The target is a YkgJ family cysteine cluster protein: MYTEIKFQCEIFCSSVCCGGATILTANEIGRLFKFFPITAGFRKIHPVSSSHKVYLQDFAIVYGGFYIIGDFIAGNRLKRRCRMLKESLCSIHGELKPLQCRIIPFSVTFPEDFQALVIAEKRKGAFRACKGFKEKAPLVWNGQLIEPELKENFYKLRENLIFQRNMMEKIFFSFKNTPQFKKFINAEEGLFEVPLLPEVIDEICEITGIQNRTEFLKVQKTLFINELVAGGIKNSLFIDALNAIERFKI

The starting binder is a nanobody: QVQLQESGGGLVAAGGSLRLSCAASGNMIEYMITGWYRQAPGKERELVASITPRNSTDYADSVKGRFTISRDNAKNTVYLAMASLKPEDTAVYYCAAKLYLPGSRDTRNPERWLYWGQGTQVTVSS

Computed backbone of the complex, before any changes:
Amino acid sequence: MYTEIKFQCEIFCSSVCCGGATILTANEIGRLFKFFPITAGFRKIHPVSSSHKVYLQDFAIVYGGFYIIGDFIAGNRLKRRCRMLKESLCSIHGELKPLQCRIIPFSVTFPEDFQALVIAEKRKGAFRACKGFKEKAPLVWNGQLIEPELKENFYKLRENLIFQRNMMEKIFFSFKNTPQFKKFINAEEGLFEVPLLPEVIDEICEITGIQNRTEFLKVQKTLFINELVAGGIKNSLFIDALNAIERFKI
Amino acid sequence: QVQLQESGGGLVAAGGSLRLSCAASGNMIEYMITGWYRQAPGKERELVASITPRNSTDYADSVKGRFTISRDNAKNTVYLAMASLKPEDTAVYYCAAKLYLPGSRDTRNPERWLYWGQGTQVTVSS
């Protein structure tokens, strides 16, 4: 078990963490909706302690005996690569970078004191090829998050998850009669992804200053089409998202 | 740190039964995937059975129908009831635990388990 974590992302990294789902929050969409086609995703988190259970109650949907995290998902996974990677460099590094990307290797769905356990597990799996855990890297965790900007981004991300929980509940339960929802609820894990709802798009526009639903959907339609054309691959979620957009008469 | 302590091993005749227990520190059984591995002399550790906090179970094909894994959250203990024992069940049996995370459901790779007991010997005589 780690008592300290030293971490810094490598320049020209193979981008193992960028090969997974990129999480956005509603508060971030104003600056990011022009870069990513956006859907909603739901995943299960199993508490690892009673204190973790309390931690999750602020932002998780509690349903069917599960704690479910709802996120906005950047649709960028045609070949398990983020669309913002240009020759192994993030083209939106800096202030446009999503909060989740800025808190790597940490997981906002776990309290600070459980981060060593989560990272140990991730290093045996999703982070197995990650080269950021090098001996010369800066110290970032010693039982708690100690780098100030990292800690600020971590808790800003948590606050954004708390803020958006009701939006995510609306989306989640609007699909409750679908076979995909039933399959998700009956499994112990999995990912449930769906298009955004019109009323949630309106809420996002209101909080982010995007002029209206039509502006959002026109940009999103172009991004979904470009991703399908560039990939040359059927993506049923993206096709469903385009069909949903077409129903909104934009 | 989480600690796991096995008990209930021993010598038993073929066709007999044993019940292994694994006592855990803290509230681990409620929150973690737990299970039993075994290692016979000269062989690699293999999964015998696993159980999740939601009581979803997985068994090695060689023990299906003969072994039953169960857990008791109040006693913070996981059990392996072994029946119709065969000489080929002779091994050191290890209790193990891992985090119940998305993508960590691979219970058949011993490298993915975080906590291990010291092991208890089961010997099945012919």

The site on the target includes a stretch from H46 to K53, a helix carrying L117, E121 and K124, and a loop with the acidic pair E188 and E189. Residues are numbered sequentially along each chain, not by an antibody scheme. All structures and binding effects here are computed, not measured. Each candidate is built on the baseline, the best design so far, and compared with it.

The first candidate changes S to K at position 104 and R to Y at position 112, both in CDR3. S104 rests against target E121, while R112 forms a salt bridge with E121 and leans on target K124. The result is a predicted loss, with no reliable placement of the binder. Removing the salt bridge may contribute, but the edits cannot be separated.

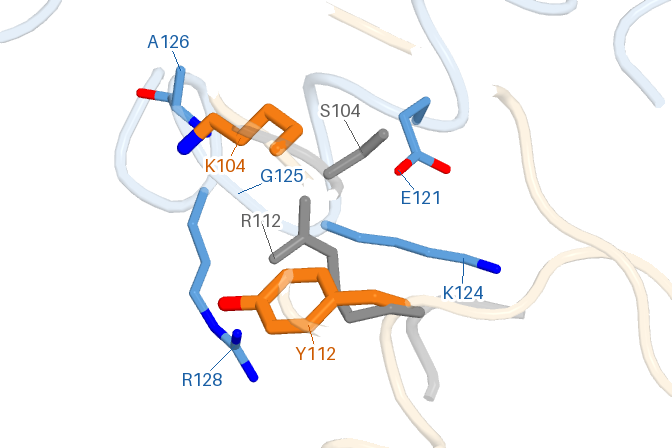
R to Y at 112 and S to K at 104 near target E121, K124 and R128, with old side chains gray, new ones orange and target residues blue. In every panel, a dashed line is a polar contact in that particular model; the text follows the consensus of the predictions, so the two can differ.

In CDR1, the next edit is Y to D at position 31. The tyrosine lies against target P47, V48, S49 and K53 and hydrogen-bonds to the backbone of S50. Predicted affinity decreases, and the binding geometry becomes uncertain. A short, charged side chain probably cannot cover the surface that the ring does.

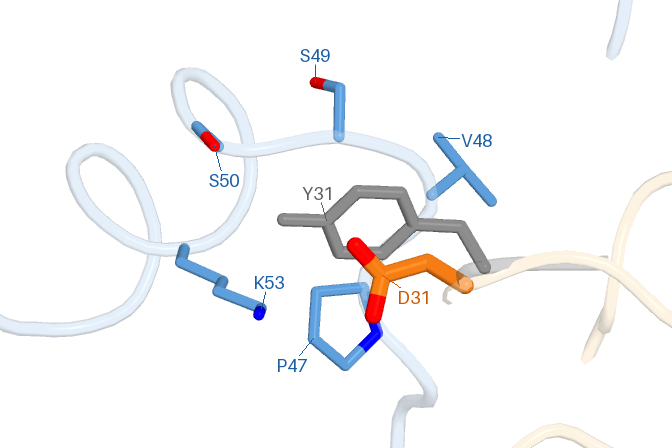
Y to D at 31, with target P47, V48, S49, S50 and K53.

Binder R105 forms salt bridges with target E188 and E189. Changing R to F at position 105 leaves the prediction about level. The phenylalanine lies against E189, and binder Y115 picks up target M1 while S104 leaves E121. The salt bridges seem to be replaceable.

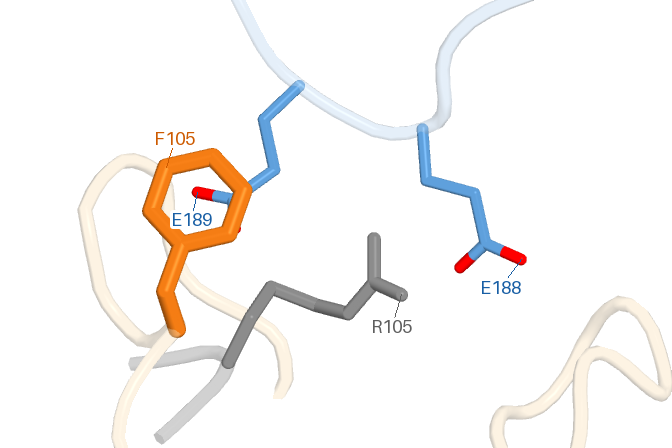
R to F at 105, with target E188 and E189.

Next comes L to F at position 101, where the leucine sits against target F110 and E121. The modelled interaction gets weaker and yields no dependable pose. The larger, rigid ring may not fit this space.

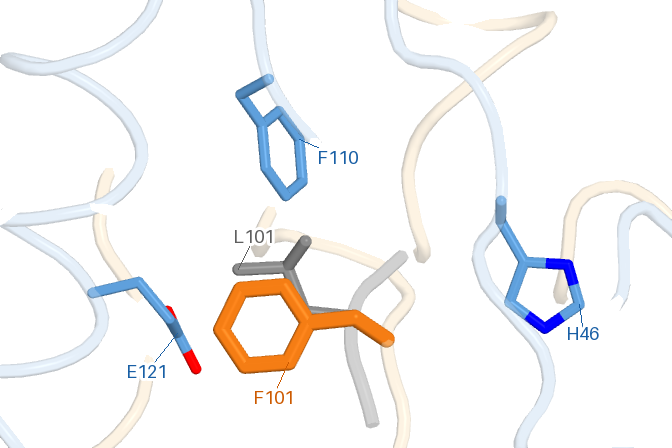
L to F at 101, with target H46, F110 and E121.

Another candidate changes Y to P at position 100. The tyrosine touches target H46 and E188 and hydrogen-bonds to the latter. This is predicted to be harmless. Proline keeps only H46. Binder Q1 gains target M1, while binder E30 loses its salt bridge to target K53 and binder G103 its backbone hydrogen bond to E189. Apparently neither ring nor hydroxyl is essential here.

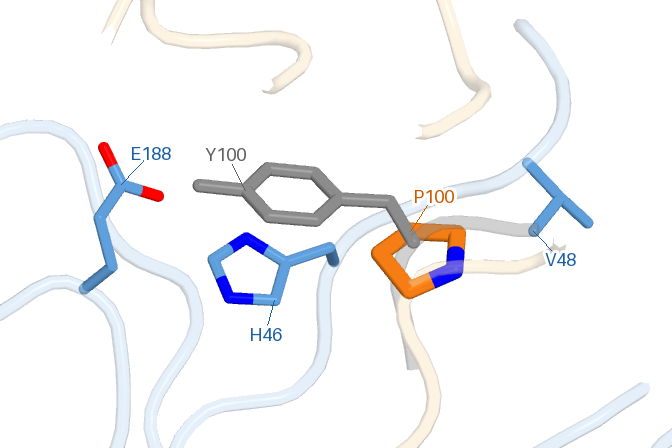
Y to P at 100, with target H46, V48 and E188.

Y to Q at position 31 is paired with S to K at position 56, in CDR2. Y31 covers the target patch around P47, and S56 hydrogen-bonds to target E188. The candidate comes out far behind in the prediction, without a trustworthy pose. Losing the ring fits the earlier aspartate result, though the lysine could share the blame.

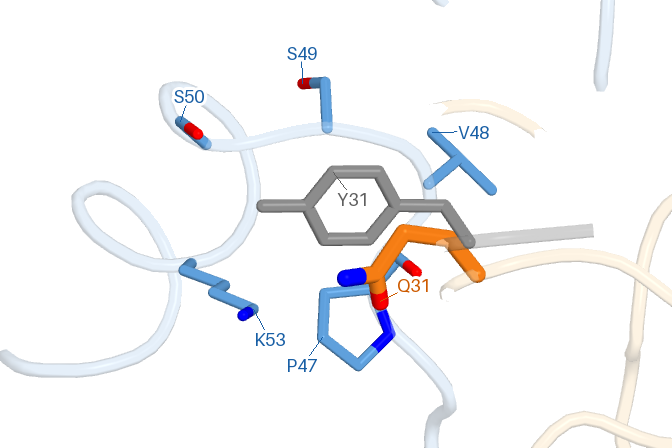
Y to Q at 31, with target P47, V48, S49, S50 and K53.

The following edit is G to S at position 103, whose backbone hydrogen-bonds to target E189. It is predicted to be harmful. Serine only grazes E189, binder E30 and R105 lose their salt bridges to target K53 and E188, and binder S104 leaves E121. The loop may need glycine's flexibility or small size.

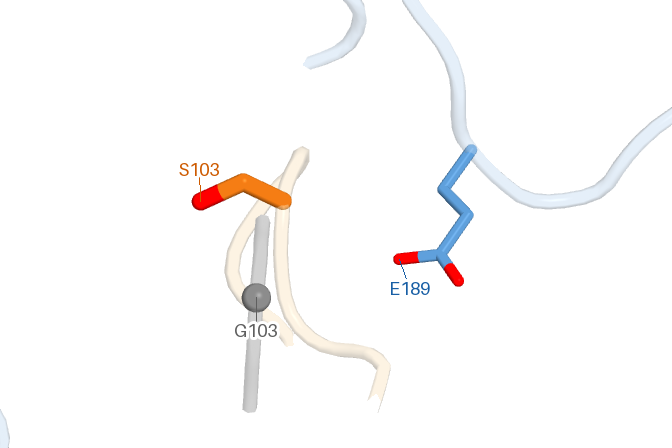
G to S at 103, with target E189.

L to V at position 101 shortens the side chain that touches target F110 and E121. Predicted affinity hardly moves. Valine keeps E121 and gives up F110, suggesting that this spot accepts a smaller aliphatic group more readily than a ring.

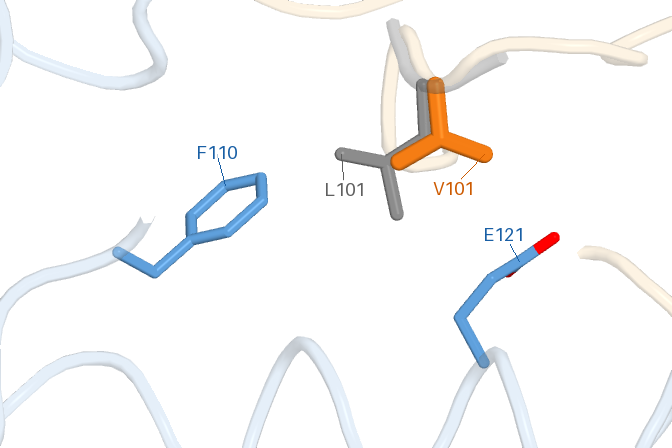
L to V at 101, with target F110 and E121.

S to T at position 104 comes with Y to L at position 115. The serine rests on target E121, and the tyrosine brushes target M1 and L117. The prediction shows neither gain nor loss. Threonine stays on E121 and leucine just reaches M1, so little changes locally. Binder L99 gains target V118 and a backbone hydrogen bond to E121, while E30 loses its salt bridge.

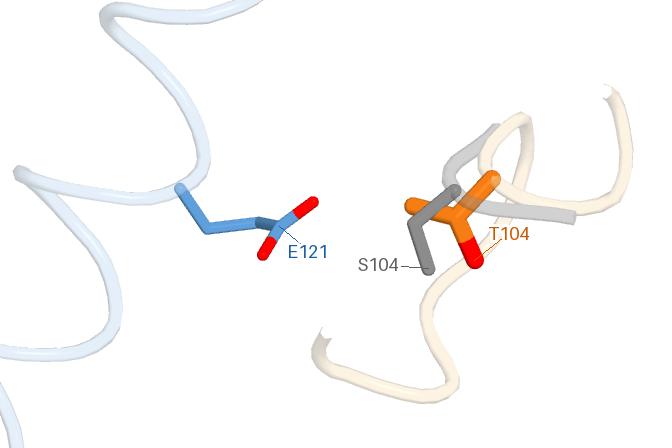
S to T at 104, with target E121.

Y to T at position 31 replaces the ring lying across target P47, V48, S49 and K53. A large predicted loss follows, and the pose is unresolved. Threonine has a hydroxyl too, but probably lacks the reach and flat surface for this patch.

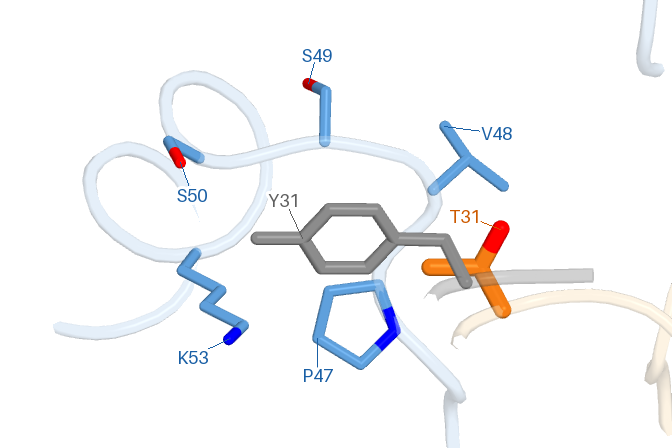
Y to T at 31, with target P47, V48, S49, S50 and K53.

The next candidate combines Y to F at position 31 with R to S at position 54. Y31 hydrogen-bonds to the target backbone at S50; R54 does so at G64 and G65 and touches F66. The modelled interaction is about as strong as before. Phenylalanine retains the tyrosine's packing without the hydrogen bond, suggesting that the ring matters most. S54 bonds to target E188, which binder T52 leaves, and G103 loses its bond to E189.

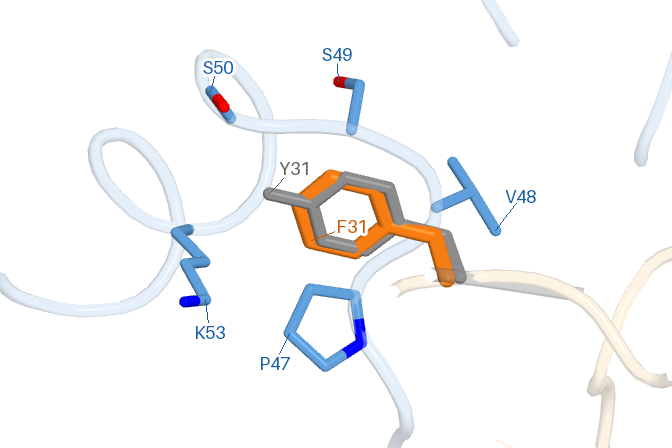
Y to F at 31, with target P47, V48, S49, S50 and K53.

S to K at position 56 returns, now with L to W at position 114. The serine bonds to target E188, and the leucine touches target K124. The pair is neutral in the prediction. K56 lies on E188, and W114 contacts target L117 and E121. Binder R54 gains a salt bridge to E188 and L101 reaches target V118, perhaps offsetting contacts lost by T52 and G103. Since lysine is tolerated here, Q31 looks the likelier cause of the earlier paired loss.

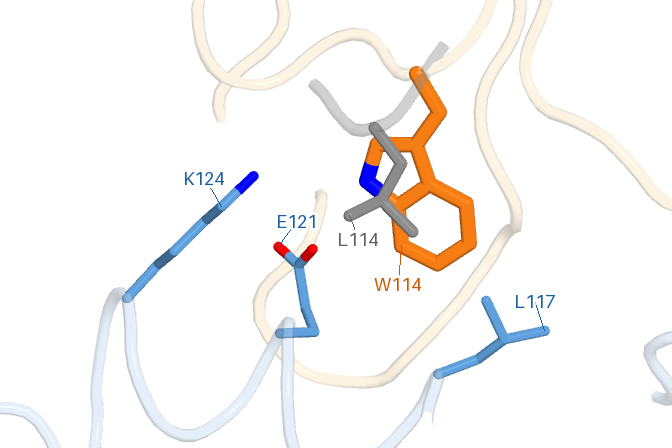
L to W at 114, with target L117, E121 and K124.

P to L at position 102 alters a residue that only skims target K44, I45 and E189. Predicted affinity stays much the same. Leucine finds no lasting contact, and binder R54, G103 and S104 shed interactions. The contacts do not explain why this costs so little.

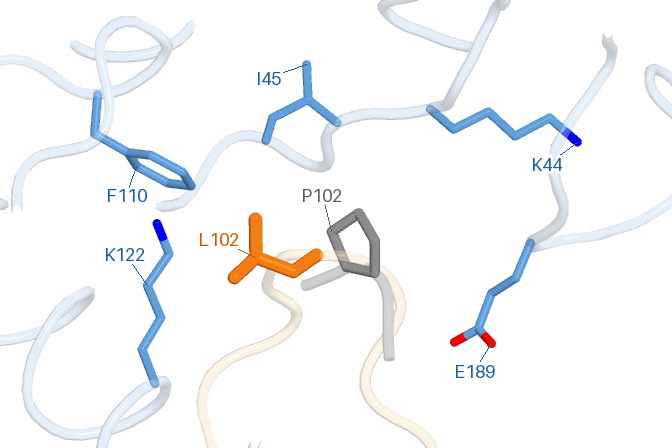
P to L at 102, with target K44, I45, F110, K122 and E189.

Y to F at position 100 removes the hydroxyl from the ring that touches target H46 and bonds to E188. This gives a predicted gain and becomes the baseline. F100 lies against H46, E188 and E189. Binder L99 adds target V118 and a backbone hydrogen bond to E121, though R54 loses G64 and S104 loses E121. Without the hydroxyl, the loop may settle more favorably.

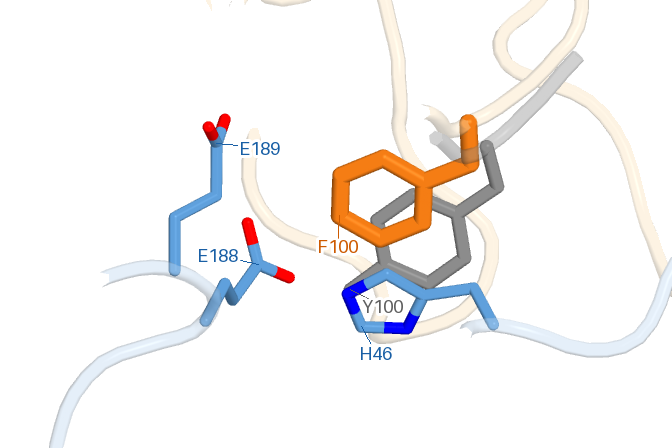
Y to F at 100, with target H46, E188 and E189.

On this baseline, S to Q at position 56 joins G to N at position 103. The old residues make only glancing contact with target E188 and E189, respectively. Predicted affinity decreases sharply. Yet Q56 rests on E188, N103 makes a backbone hydrogen bond to E189, and binder P102 and W113 gain contacts, although K98 leaves target E121. These contacts do not account for the drop. A need for glycine at 103 would fit the serine result, but neither edit is isolated.

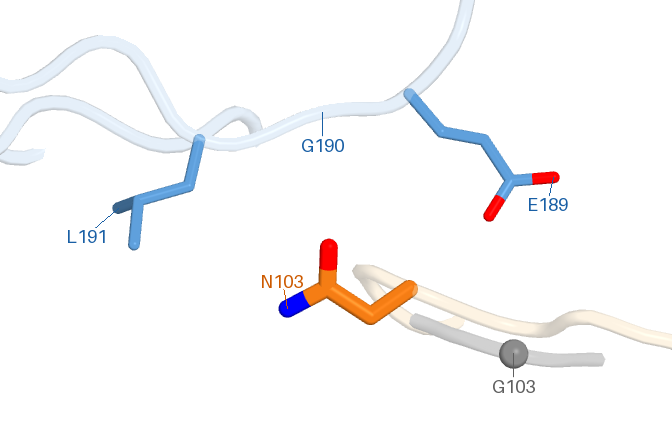
G to N at 103, with target E189, G190 and L191.

Y to W at position 31 is tried with F to L at position 100. Here Y31 covers target P47, V48 and S49 and bonds to S50, while F100 touches target H46, E188 and E189. The candidate comes out ahead in the prediction, and both edits carry forward. W31 extends the packing to target K53 without the S50 bond, and L100 keeps only H46. Binder K98 forms a salt bridge with target E121, L101 reaches K122, and P102 meets I45. A broader ring plausibly suits the patch, but the credit belongs to the pair.

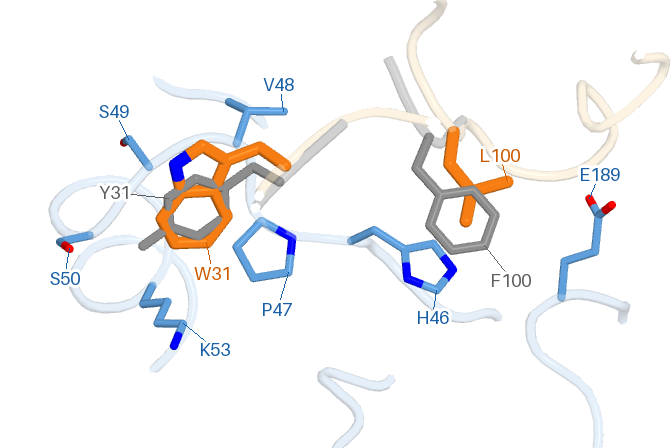
Y to W at 31 and F to L at 100, with target H46, P47, V48, S49, S50, K53 and E189.

R to G at position 105 removes a side chain that now forms a salt bridge with target E188 and rests on E189. The modelled interaction gets stronger, and the edit is kept. Glycine sits loosely near target E121, K124 and G125. Binder G103 makes a backbone-to-backbone hydrogen bond with target A126, L101 gains V118 and S56 meets E188, while binder R112 and L114 lose packing on G125 and K124. Since phenylalanine at 105 was neutral on the starting design, the benefit may come from freeing the loop more than from removing charge.

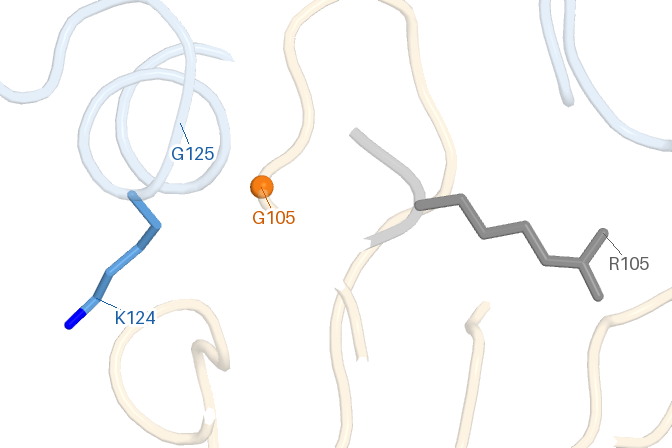
R to G at 105, with target K124 and G125 and the old binder laid onto the new pose.

The best design overall carries W31, L100 and G105, and is predicted to bind far better than the start, with a confidently modelled interface: QVQLQESGGGLVAAGGSLRLSCAASGNMIEWMITGWYRQAPGKERELVASITPRNSTDYADSVKGRFTISRDNAKNTVYLAMASLKPEDTAVYYCAAKLLLPGSGDTRNPERWLYWGQGTQVTVSS

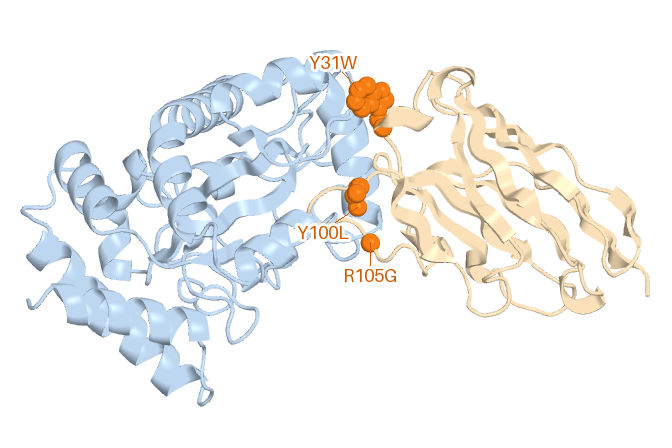
The whole final complex, with the target pale blue, the binder pale orange and side chains that differ from the start as orange spheres.

For this target, the predictions favor an aromatic ring at binder position 31, spread over target P47, V48, S49 and K53. They favor a hydrophobic side chain at 100 against target H46, and a modest aliphatic one at 101 by target F110 and the helix. Glycine is preferred at 103 and 105, probably letting the CDR3 backbone approach target A126. In the final model, binder K98, L99, S104 and L114 gather around target E121, while T52, R54 and S56 meet target E188.

The predictions argue against small or polar non-aromatic residues at 31, a bulky ring at 101, adding a side chain at 103, and combining K104 with Y112. Salt bridges from position 105 to the target's acidic pair appear less valuable than a well-fitting loop.